Interviewer: The target is an outer membrane protein assembly factor BamE domain-containing protein from Betaproteobacteria, and the binder is an antibody Fv.

The target sequence is: MRKLAVTTIALSLAACAGTSFKWDSARQIKPGMTTQEVTALMGTPNNVSSISGAIRYVWTDVNLLSGTTKTLAVDFVDGKVQKAPPIPDEFK

The starting design is: VH: QVQLVQSGAEVKKPGASVKVSCKASGYTFTDYIMHWVRQAPGQGLEWMGRITPVVDDTKYAPRLQDRVTMTRDTSTSTVYMELSSLRSEDTAVYYCARDSVPDDFGDSGFDYWGQGTTVTVSS VL: DVVMTQSPLSLPVTLGQPASISCKSSQSVVDLAGITYLNWFQQRPGQSPRRLIYKVSNRASGVPDRFSGSGSGTDFTLKISRVEAEDVGVYYCMQSFQPPDTFGQGTRLEIK

Backbone model:
Amino acid sequence: MRKLAVTTIALSLAACAGTSFKWDSARQIKPGMTTQEVTALMGTPNNVSSISGAIRYVWTDVNLLSGTTKTLAVDFVDGKVQKAPPIPDEFK
Amino acid sequence: QVQLVQSGAEVKKPGASVKVSCKASGYTFTDYIMHWVRQAPGQGLEWMGRITPVVDDTKYAPRLQDRVTMTRDTSTSTVYMELSSLRSEDTAVYYCARDSVPDDFGDSGFDYWGQGTTVTVSS
Amino acid sequence: DVVMTQSPLSLPVTLGQPASISCKSSQSVVDLAGITYLNWFQQRPGQSPRRLIYKVSNRASGVPDRFSGSGSGTDFTLKISRVEAEDVGVYYCMQSFQPPDTFGQGTRLEIK
């Protein structure tokens, strides 16, 4: 179950678990960056939505071993980051 | 009325540096990105890079990143482009162009251009 | 880098007749939300470039409705329904999806 189920669960859970990312990459996101530049830093977002004329990318990183989840959202207007995401210094 | 006014023409020798200024008026300077684009005589347009004045962040074209520096002075609403180690191939008209940032929904960038600055590099 | 290829490079047109300029990108310039970052500029003789079209088909403020843009994927077109004398100049497509921003080679439009 564990190794074969990890492969099968990882394929199923990759659809649910989102994309792994590092807080150090997220801290490099700055106003004016394009969607491609952010994707190069963060990897492919697990959710892309249109809200009130802005585009939102969301990364959800679920660590099944530790049971932790981290989430980051970035809004783009005219294909550029609107506001750098606020990330506490203690996030590692 | 948005205006981008560039510094005057320059004549330089190979190996020198040039610094071109672009003074912005008629809008909130730190709300917009500034691009630099150049055009060699009889040639097309080449993007050189951008600066995001609110955070003093830059992105340069890979072909130029070893020689180009973009800076800004928010107190005078001015951006600068400096190109070092000049070659005859750097002879061009240099333009600044404004780009929208997140608060300018629906109207895409490069909406206002400076008048251009001719830089001539000759022996 | 994304290469932008225009055709034709020279376009003589009879006054009052339509003109059409093609632009092809070497790769997709569409983001994950389906937005296409394809722009068109006009440069009249001796002037700075002027934006005509953004996001494939949106006319910039002050651009006459005889200018229209279309296309999808990697193939894009600028059309002028009836060419006027003031339309003489060079036309450039540009992608602003992936740095470096890149321009087509330009299409010189002249009245024959």
């Amino acid at each position: 179950m564990r190794k074969l189920a990890v492969t099968t669960i990882a394929l199923s859970l990759a659809a649910c678990a989102g994309t792994s990312f590092k807080w150090d990459s997220a801290r490099q996101i700055k106003p004016g960056m394009t969607t491609q530049e952010v994707t190069a830093l963060m990897g492919t977002p697990n959710n892309v939505s249109s809200i009130s004329g802005a585009i939102r990318y969301v990364w959800t990183d679920v660590n099944l071993l530790s049971g932790t989840t981290k989430t980051l959202a970035v809004d783009f207007v005219d294909g550029k980051v609107q506001k750098a995401p606020p990330i506490p210094d203690e996030f590692k | 009325q948005v205006q981008l006014v560039q510094s005057g023409a320059e004549v330089k020798k190979p190996g020198a540096s040039v610094k071109v200024s672009c003074k912005a008026s008629g809008y909130t300077f730190t709300d917009y990105i500034m691009h630099w684009v150049r055009q060699a005589p009889g040639q097309g347009l080449e993007w050189m890079g951008r600066i995001t004045p609110v955070v003093d962040d830059t992105k340069y074209a890979p072909r130029l990143q070893d020689r180009v520096t973009m800076t800004r002075d928010t107190s005078t609403s001015t951006v600068y482009m400096e190109l070092s180690s000049l070659r005859s191939e750097d002879t061009a008209v240099y333009y600044c162009a404004r780009d929208s940032v997140p608060d300018d929904f629906g109207d895409s960038g490069f909406d206002y251009w400076g008048q251009g600055t001719t830089v001539t590099v000759s022996s | 880098d994304v290469v932008m290829t225009q055709s034709p490079l020279s376009l003589p047109v009879t006054l009052g007749q339509p003109a059409s300029i093609s632009c092809k990108s070497s790769q997709s310039v569409v983001d994950l939300a389906g937005i296409t970052y394809l722009n068109w500029f006009q440069q009249r003789p001796g002037q700075s470039p002027r934006r005509l079209i953004y996001k494939v088909s949106n006319r910039a403020s002050g651009v006459p409705d005889r200018f229209s843009g279309s296309g999808s994927g990697t193939d894009f077109t600028l059309k002028i329904s009836r060419v006027e004398a003031e339309d003489v100049g060079v036309y450039y497509c540009m992608q602003s999806f992936q740095p470096p921003d890149t321009f087509g080679q330009g299409t010189r439009l002249e009245i024959k």

Where is the site?

Designer: It centres on target residues Lys30 to Glu37 and the loop around Asp78 and Lys80, with Pro45, Ile55 and Tyr57 alongside. Antibody residues are marked HC for heavy chain or LC for light chain, and numbered sequentially along each. Every structure here is modelled, and every binding outcome is a prediction from that model, not a measurement.

Interviewer: What does LC phenylalanine 97 to leucine do?

Designer: Predicted affinity increases. Leucine rests against target Gln36 as the ring did and adds a backbone hydrogen bond to Thr34, while LC Asp31 gains a hydrogen bond to target Thr35. The smaller side chain may let this region settle closer, despite some lost packing at target Val48 and Val77. This becomes the best design so far.

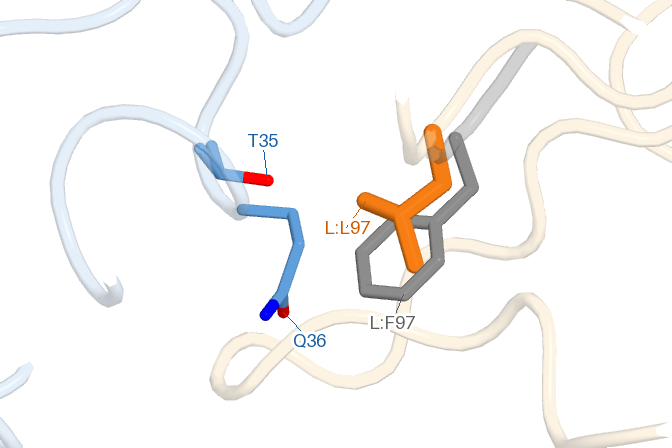
LC phenylalanine 97 to leucine beside target Thr35 and Gln36, with the old side chain gray, the new one orange and target residues blue. These views use one predicted model apiece and draw its polar contacts as dashes; the text goes by what most predictions agree on, which may be fewer bonds.

Interviewer: Building on that, what about HC arginine 50 to histidine?

Designer: Predicted affinity decreases sharply. The arginine forms a salt bridge with target Glu37, and the mutant has no reliable modelled placement. Histidine, shorter and mostly neutral, probably cannot maintain that pairing.

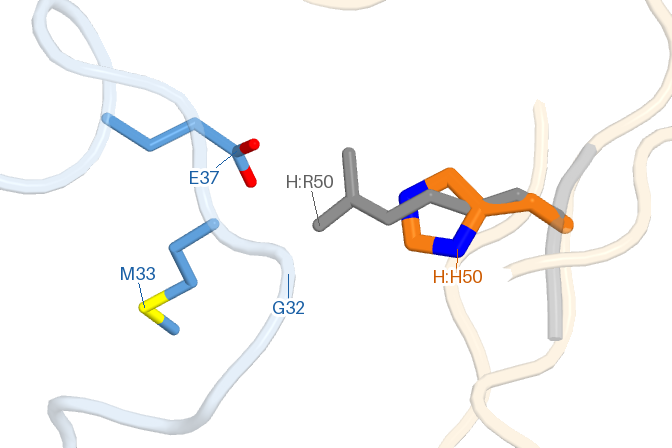
HC arginine 50 to histidine, overlaid on the earlier pose near target Gly32, Met33 and Glu37.

Interviewer: And HC threonine 52 to valine with HC proline 102 to asparagine?

Designer: There is a large decrease in predicted affinity. The threonine lies against target Pro31, while the proline only grazes Val77 and Gln82. Losing a hydroxyl or loosening the loop could matter, but the mutant's position is too uncertain to tell.

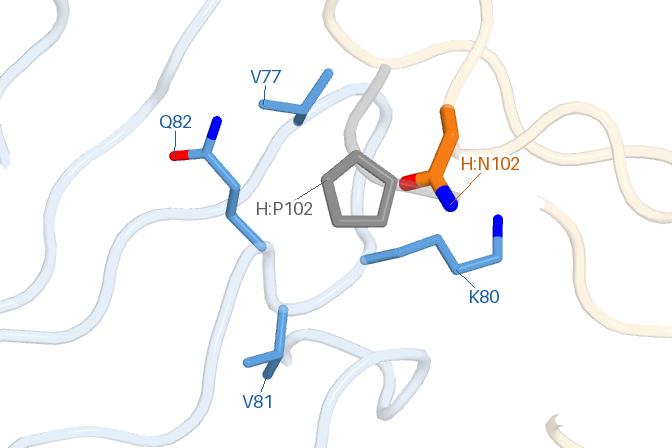
HC proline 102 to asparagine, overlaid on the earlier pose near target Val77 and Gln82.

Interviewer: How about HC serine 100 to asparagine, LC isoleucine 35 to arginine and LC tyrosine 37 to phenylalanine?

Designer: Predicted affinity decreases greatly. The original residues respectively hydrogen-bond to target Asp78, cover Ile55 and meet Gly79. A charge beside nonpolar Ile55 may be costly, though no trustworthy arrangement emerges to confirm it.

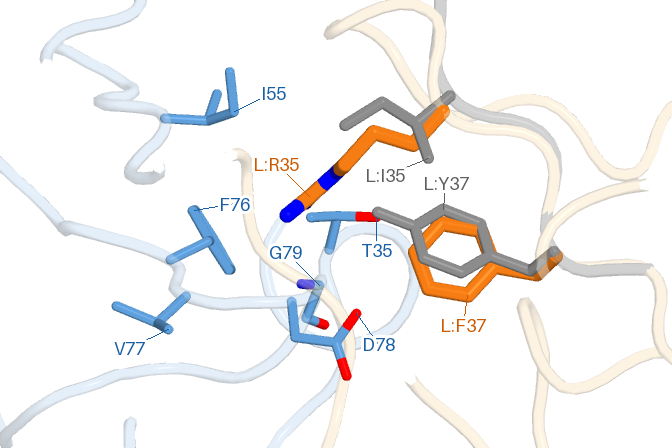
LC isoleucine 35 to arginine and tyrosine 37 to phenylalanine, overlaid on the earlier pose near target Ile55 and Gly79.

Interviewer: What of HC serine 100 to tryptophan, HC phenylalanine 105 to aspartate and LC alanine 33 to valine?

Designer: Again predicted affinity decreases steeply. The edits remove the hydroxyl bonding to target Asp78, replace a ring against Gly53 and Val77 with a charge, and add bulk beside Ile55. Any could contribute, and the new contacts are unresolved.

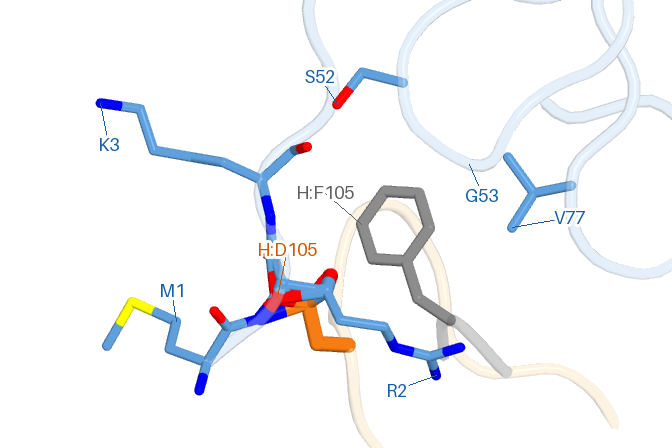
HC phenylalanine 105 to aspartate near target Ser52, Gly53 and Val77.

Interviewer: Take HC isoleucine 33 to threonine, LC leucine 32 to glutamine and LC leucine 97 to arginine.

Designer: Together they decrease predicted affinity markedly. The isoleucine sits against target Gly32 and Lys80, LC Leu32 against target Pro45 and Tyr57, and LC Leu97 against target Gln36. Polar replacements plausibly undermine that packing, but the mutant cannot be placed with confidence.

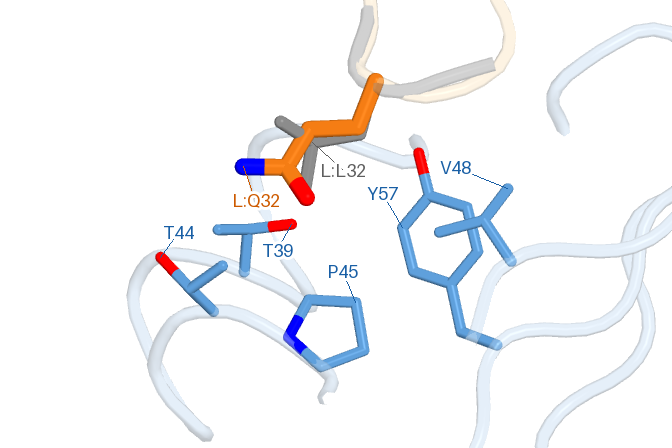
LC leucine 32 to glutamine, overlaid on the earlier pose near target Pro45 and Tyr57.

Interviewer: And HC arginine 50 to threonine, HC aspartate 99 to isoleucine and LC leucine 97 to phenylalanine?

Designer: Predicted affinity decreases heavily, with no dependable pose. Neither HC replacement can form the old salt bridges, to target Glu37 and Lys80 respectively, and the LC edit reverses an earlier gain. Their separate costs are unknown.

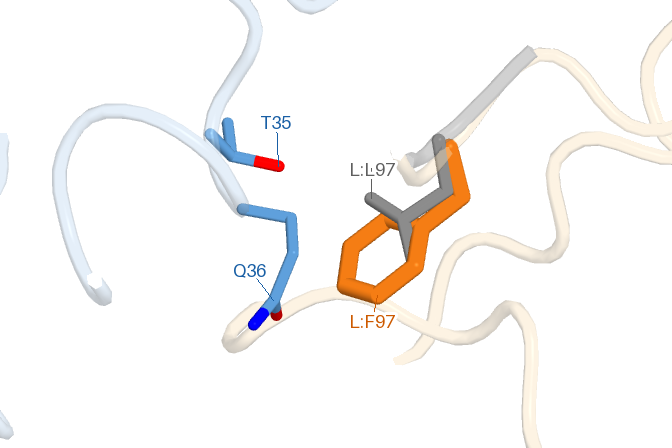
LC leucine 97 to phenylalanine, overlaid on the earlier pose near target Thr35 and Gln36.

Interviewer: What happens with HC valine 101 to tyrosine, proline 102 to serine and aspartate 107 to glycine?

Designer: Predicted affinity increases. The valine had no lasting contact, whereas tyrosine spreads over target Pro31, Gly32, Lys80 and Gln82. Serine still only brushes target Val77, and glycine removes a negative charge near Asp78. Added packing and less repulsion may outweigh the lost hydrogen bond from HC Ser100 to target Asp78. All three edits carry forward.

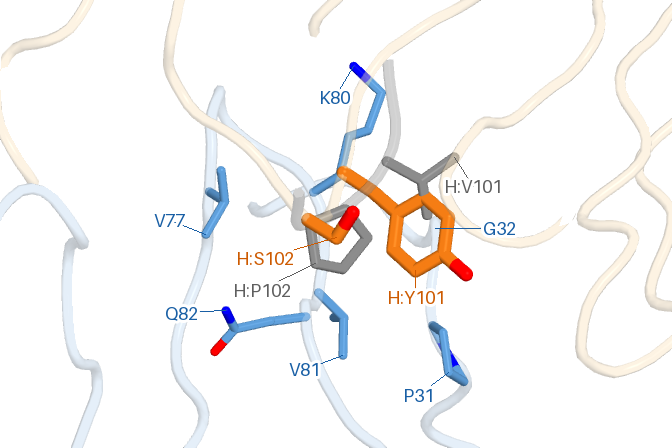
HC valine 101 to tyrosine and proline 102 to serine near target Pro31, Val77, Lys80 and Gln82.

Interviewer: How do HC arginine 50 to lysine, HC threonine 52 to valine and LC aspartate 101 to tyrosine fare?

Designer: The mutant's predicted affinity decreases sharply. Lysine keeps the salt bridge to target Glu37 and adds a hydrogen bond to the Gly32 backbone, and tyrosine newly reaches Thr34. However, valine loses the threonine's packing and its hydrogen bond to the target Pro31 backbone, and LC Asp31 loses its bond to target Thr35. Those losses may dominate; preserving the charge pair is not enough.

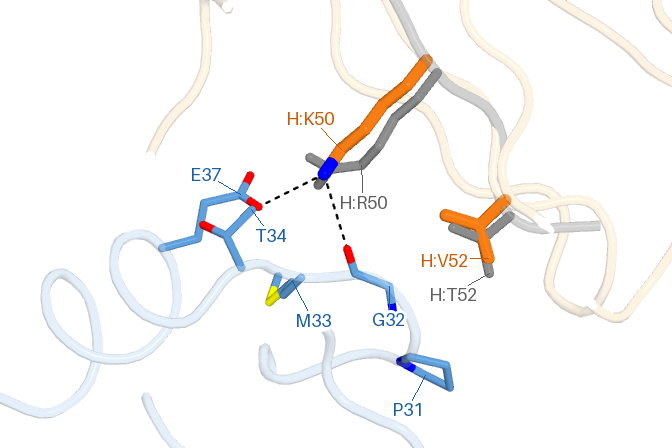
HC arginine 50 to lysine and threonine 52 to valine near target Pro31, Gly32 and Glu37.

Interviewer: Consider HC aspartate 57 to tyrosine, aspartate 99 to glutamate and phenylalanine 105 to lysine.

Designer: These increase predicted affinity. Tyrosine retains contact with target Lys30 and extends to Met33. Glutamate keeps the salt bridge to target Lys80 without the aspartate's close approach to Asp78, probably easing repulsion. HC position 105 has no steady partner before or after. Target Asp78 also gains a hydrogen bond from the HC Gly107 backbone and packing from LC Lys55. The whole set joins the best design so far.

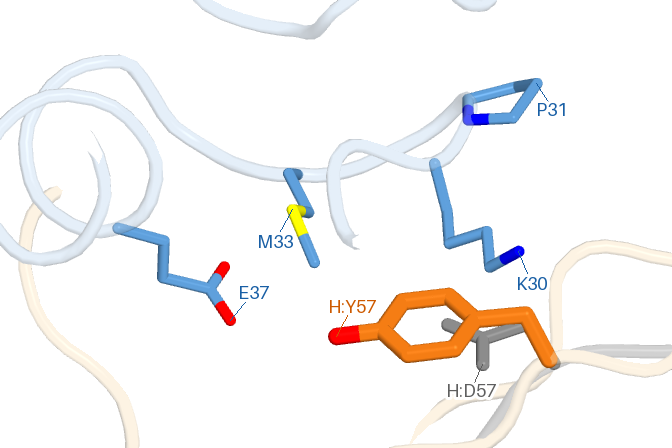
HC aspartate 57 to tyrosine near target Lys30 and Met33.

Interviewer: What about HC glycine 106 to proline with LC aspartate 101 to tyrosine?

Designer: Predicted affinity decreases greatly, and the binding geometry becomes uncertain. The glycine only skims target Asp78 and the aspartate has no stable contact, so contacts explain little. Proline might restrict the loop's shape.

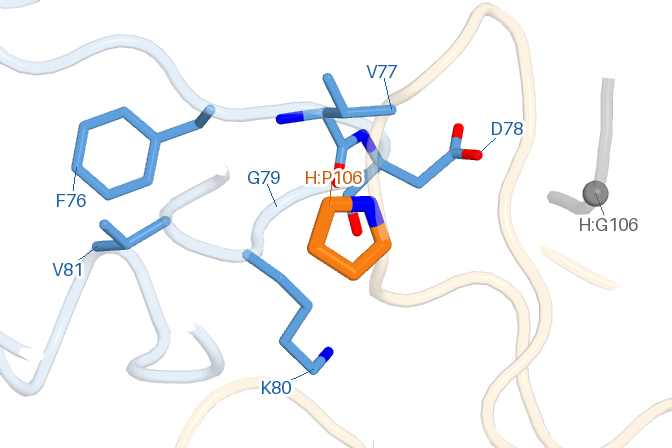
HC glycine 106 to proline, overlaid on the earlier pose near target Val77, Asp78 and Gly79.

Interviewer: And LC leucine 32 to phenylalanine with LC serine 96 to asparagine?

Designer: That pair brings an increase in predicted affinity. Phenylalanine preserves the packing against target Pro45 and Tyr57 and the backbone hydrogen bond to the latter, while also reaching Thr39 and Thr44. Asparagine, like serine, hardly meets target Thr34 and Lys80. The broader ring is a plausible explanation, though the edits are not separated. Both are kept.

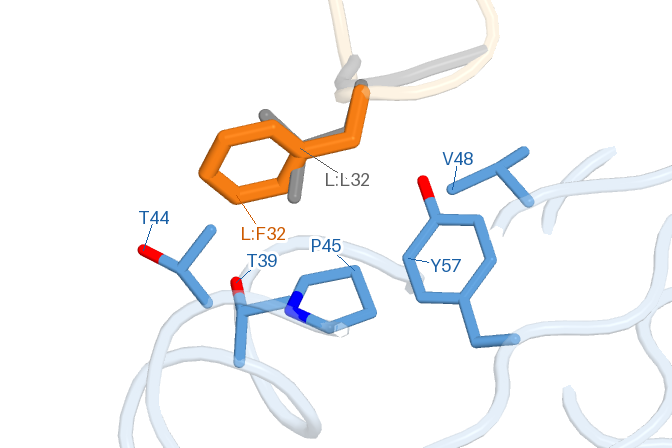
LC leucine 32 to phenylalanine near target Thr39, Thr44, Pro45 and Tyr57.

Interviewer: What follows from HC tyrosine 57 to glutamate and serine 102 to tryptophan?

Designer: A large decrease in predicted affinity. Glutamate gives up target Met33 and scarcely reaches Lys30. Tryptophan meets target Pro85 and Pro86, where serine grazed Val77 and Gln82. The antibody shifts, losing the hydrogen bond to target Pro31 and some packing at Ile55 and Asp78, so the new contacts seem to come at the expense of established ones.

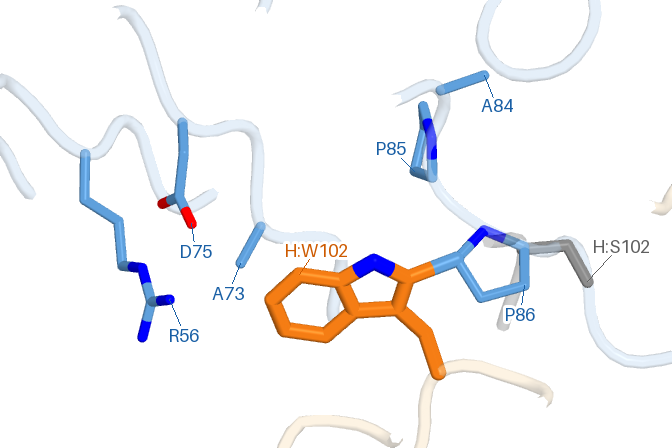
HC serine 102 to tryptophan near target Pro85 and Pro86, with the old binder overlaid on the new pose.

Interviewer: How does HC glycine 107 to alanine do alone?

Designer: Predicted affinity decreases steeply. The glycine's backbone hydrogen-bonds to target Asp78, and one added methyl leaves no convincing pose. Since earlier designs dock with aspartate here, I infer that the loop in its present form needs glycine's small size or flexibility.

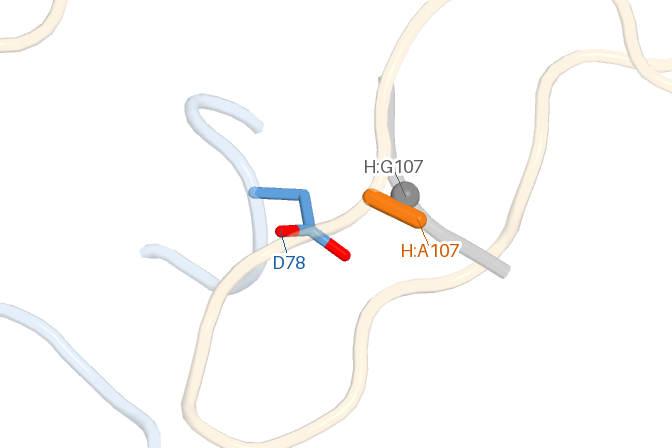
HC glycine 107 to alanine, overlaid on the earlier pose near target Asp78.

Interviewer: And HC tyrosine 57 to aspartate, HC serine 108 to lysine and LC tyrosine 37 to leucine?

Designer: They decrease predicted affinity by a wide margin. The HC ring against target Lys30 and Met33 goes, as does the LC ring against Gly79, and a long side chain replaces a serine that just reaches Asp78. Lost aromatic packing may contribute, but the new interface is undetermined.

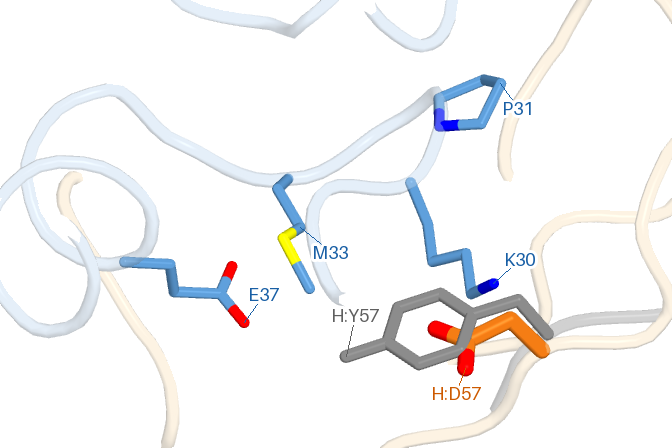
HC tyrosine 57 to aspartate, overlaid on the earlier pose near target Lys30 and Met33.

Interviewer: What about HC lysine 59 to phenylalanine, HC aspartate 103 to glycine and LC isoleucine 35 to valine?

Designer: Predicted affinity decreases strongly. The lysine and aspartate lightly touch target Glu37 and Val77 respectively, while the isoleucine leans on Ile55. Valine may cover that residue less well, but without a credible pose the cause stays open.

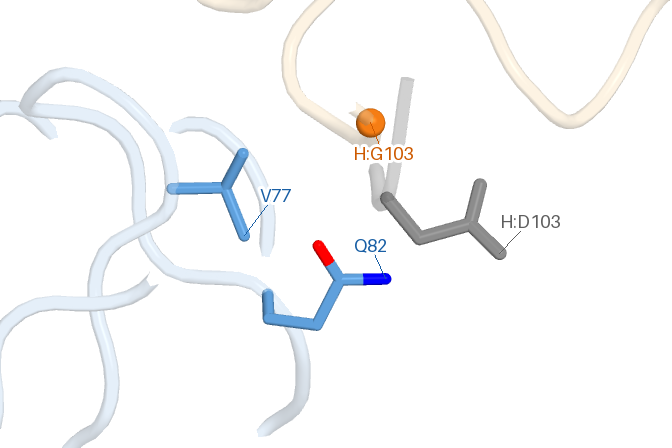
HC aspartate 103 to glycine near target Val77 and Gln82.

Interviewer: Take HC tyrosine 101 to serine with glycine 106 to tyrosine.

Designer: The decrease in predicted affinity is large. Serine loses the ring's packing against target Pro31 and Lys80 and merely grazes Asp78, while the new tyrosine finds no steady partner. The antibody moves, and target Asp78 loses its HC Gly107 hydrogen bond and LC Lys55 packing. A ring elsewhere in the loop apparently does not compensate.

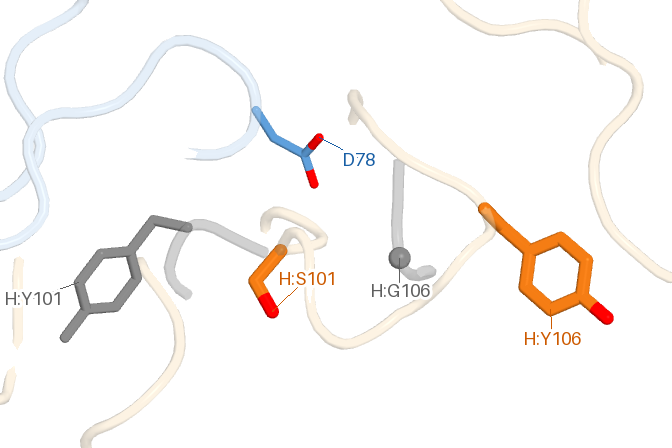
HC tyrosine 101 to serine and glycine 106 to tyrosine near target Asp78, with the old binder overlaid on the new pose.

Interviewer: And HC aspartate 103 to tyrosine with LC glutamine 98 to aspartate?

Designer: Predicted affinity is essentially unchanged. Tyrosine turns a faint touch on target Val77 into packing against Ala54, Val77 and Gln82, and LC position 98 stays against target Gln36. HC Tyr101 loses target Pro31, perhaps offsetting the gain. Neither edit is kept.

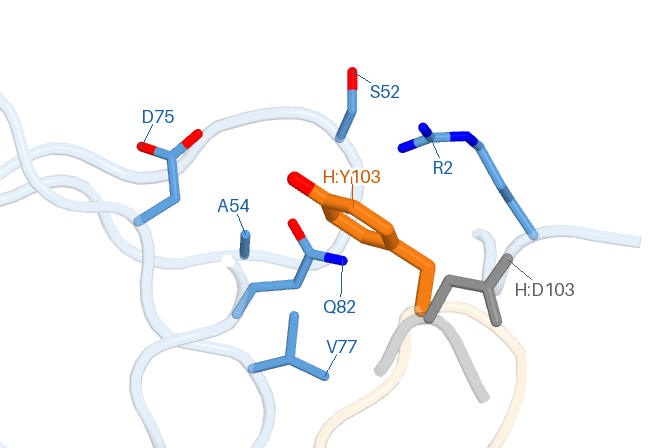
HC aspartate 103 to tyrosine near target Ala54, Val77 and Gln82, with the old binder overlaid on the new pose.

Interviewer: Which design is best overall?

Designer: The one carrying HC Tyr57, Glu99, Tyr101, Ser102, Lys105 and Gly107 with LC Phe32, Asn96 and Leu97. Its predicted affinity increases greatly over the start, and its interface is modelled with confidence.

Its sequence is: VH: QVQLVQSGAEVKKPGASVKVSCKASGYTFTDYIMHWVRQAPGQGLEWMGRITPVVDYTKYAPRLQDRVTMTRDTSTSTVYMELSSLRSEDTAVYYCARESYSDDKGGSGFDYWGQGTTVTVSS VL: DVVMTQSPLSLPVTLGQPASISCKSSQSVVDFAGITYLNWFQQRPGQSPRRLIYKVSNRASGVPDRFSGSGSGTDFTLKISRVEAEDVGVYYCMQNLQPPDTFGQGTRLEIK

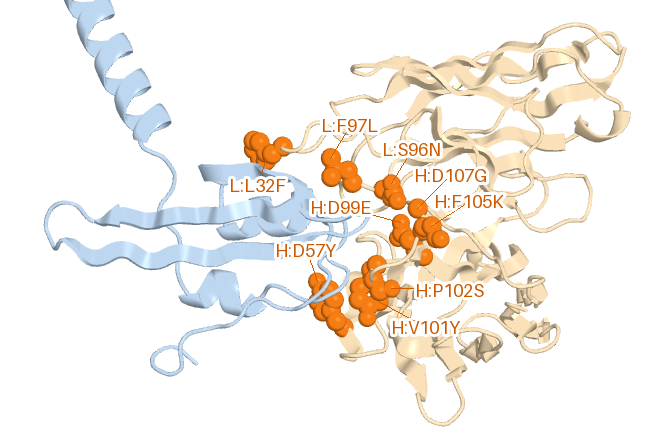
The final complex, with the target pale blue, the binder pale orange and side chains that differ from the start as orange spheres.

Interviewer: So what does this target want from a binder?

Designer: The predictions favor complementary charges: HC Arg50 for target Glu37, HC Glu99 for target Lys80, and LC Lys55 for target Asp78. They favor aromatic packing too, with HC Tyr57 on target Lys30 and Met33, HC Tyr101 on target Pro31 and Lys80, and LC Phe32 around target Pro45, although each ring arrives with other edits.

Elsewhere they prefer smaller residues: leucine over phenylalanine at LC 97, beside target Gln36, and glycine over alanine at HC 107, beside target Asp78. The favored design also retains the HC Thr52 hydroxyl for the target Pro31 backbone, and nonpolar packing from HC Ile33 and LC Ile35.

They argue against losing the HC Arg50 charge and, less certainly because those edits come in groups, against making packing residues polar or putting bulky or rigid side chains at HC 100, 102 and 106.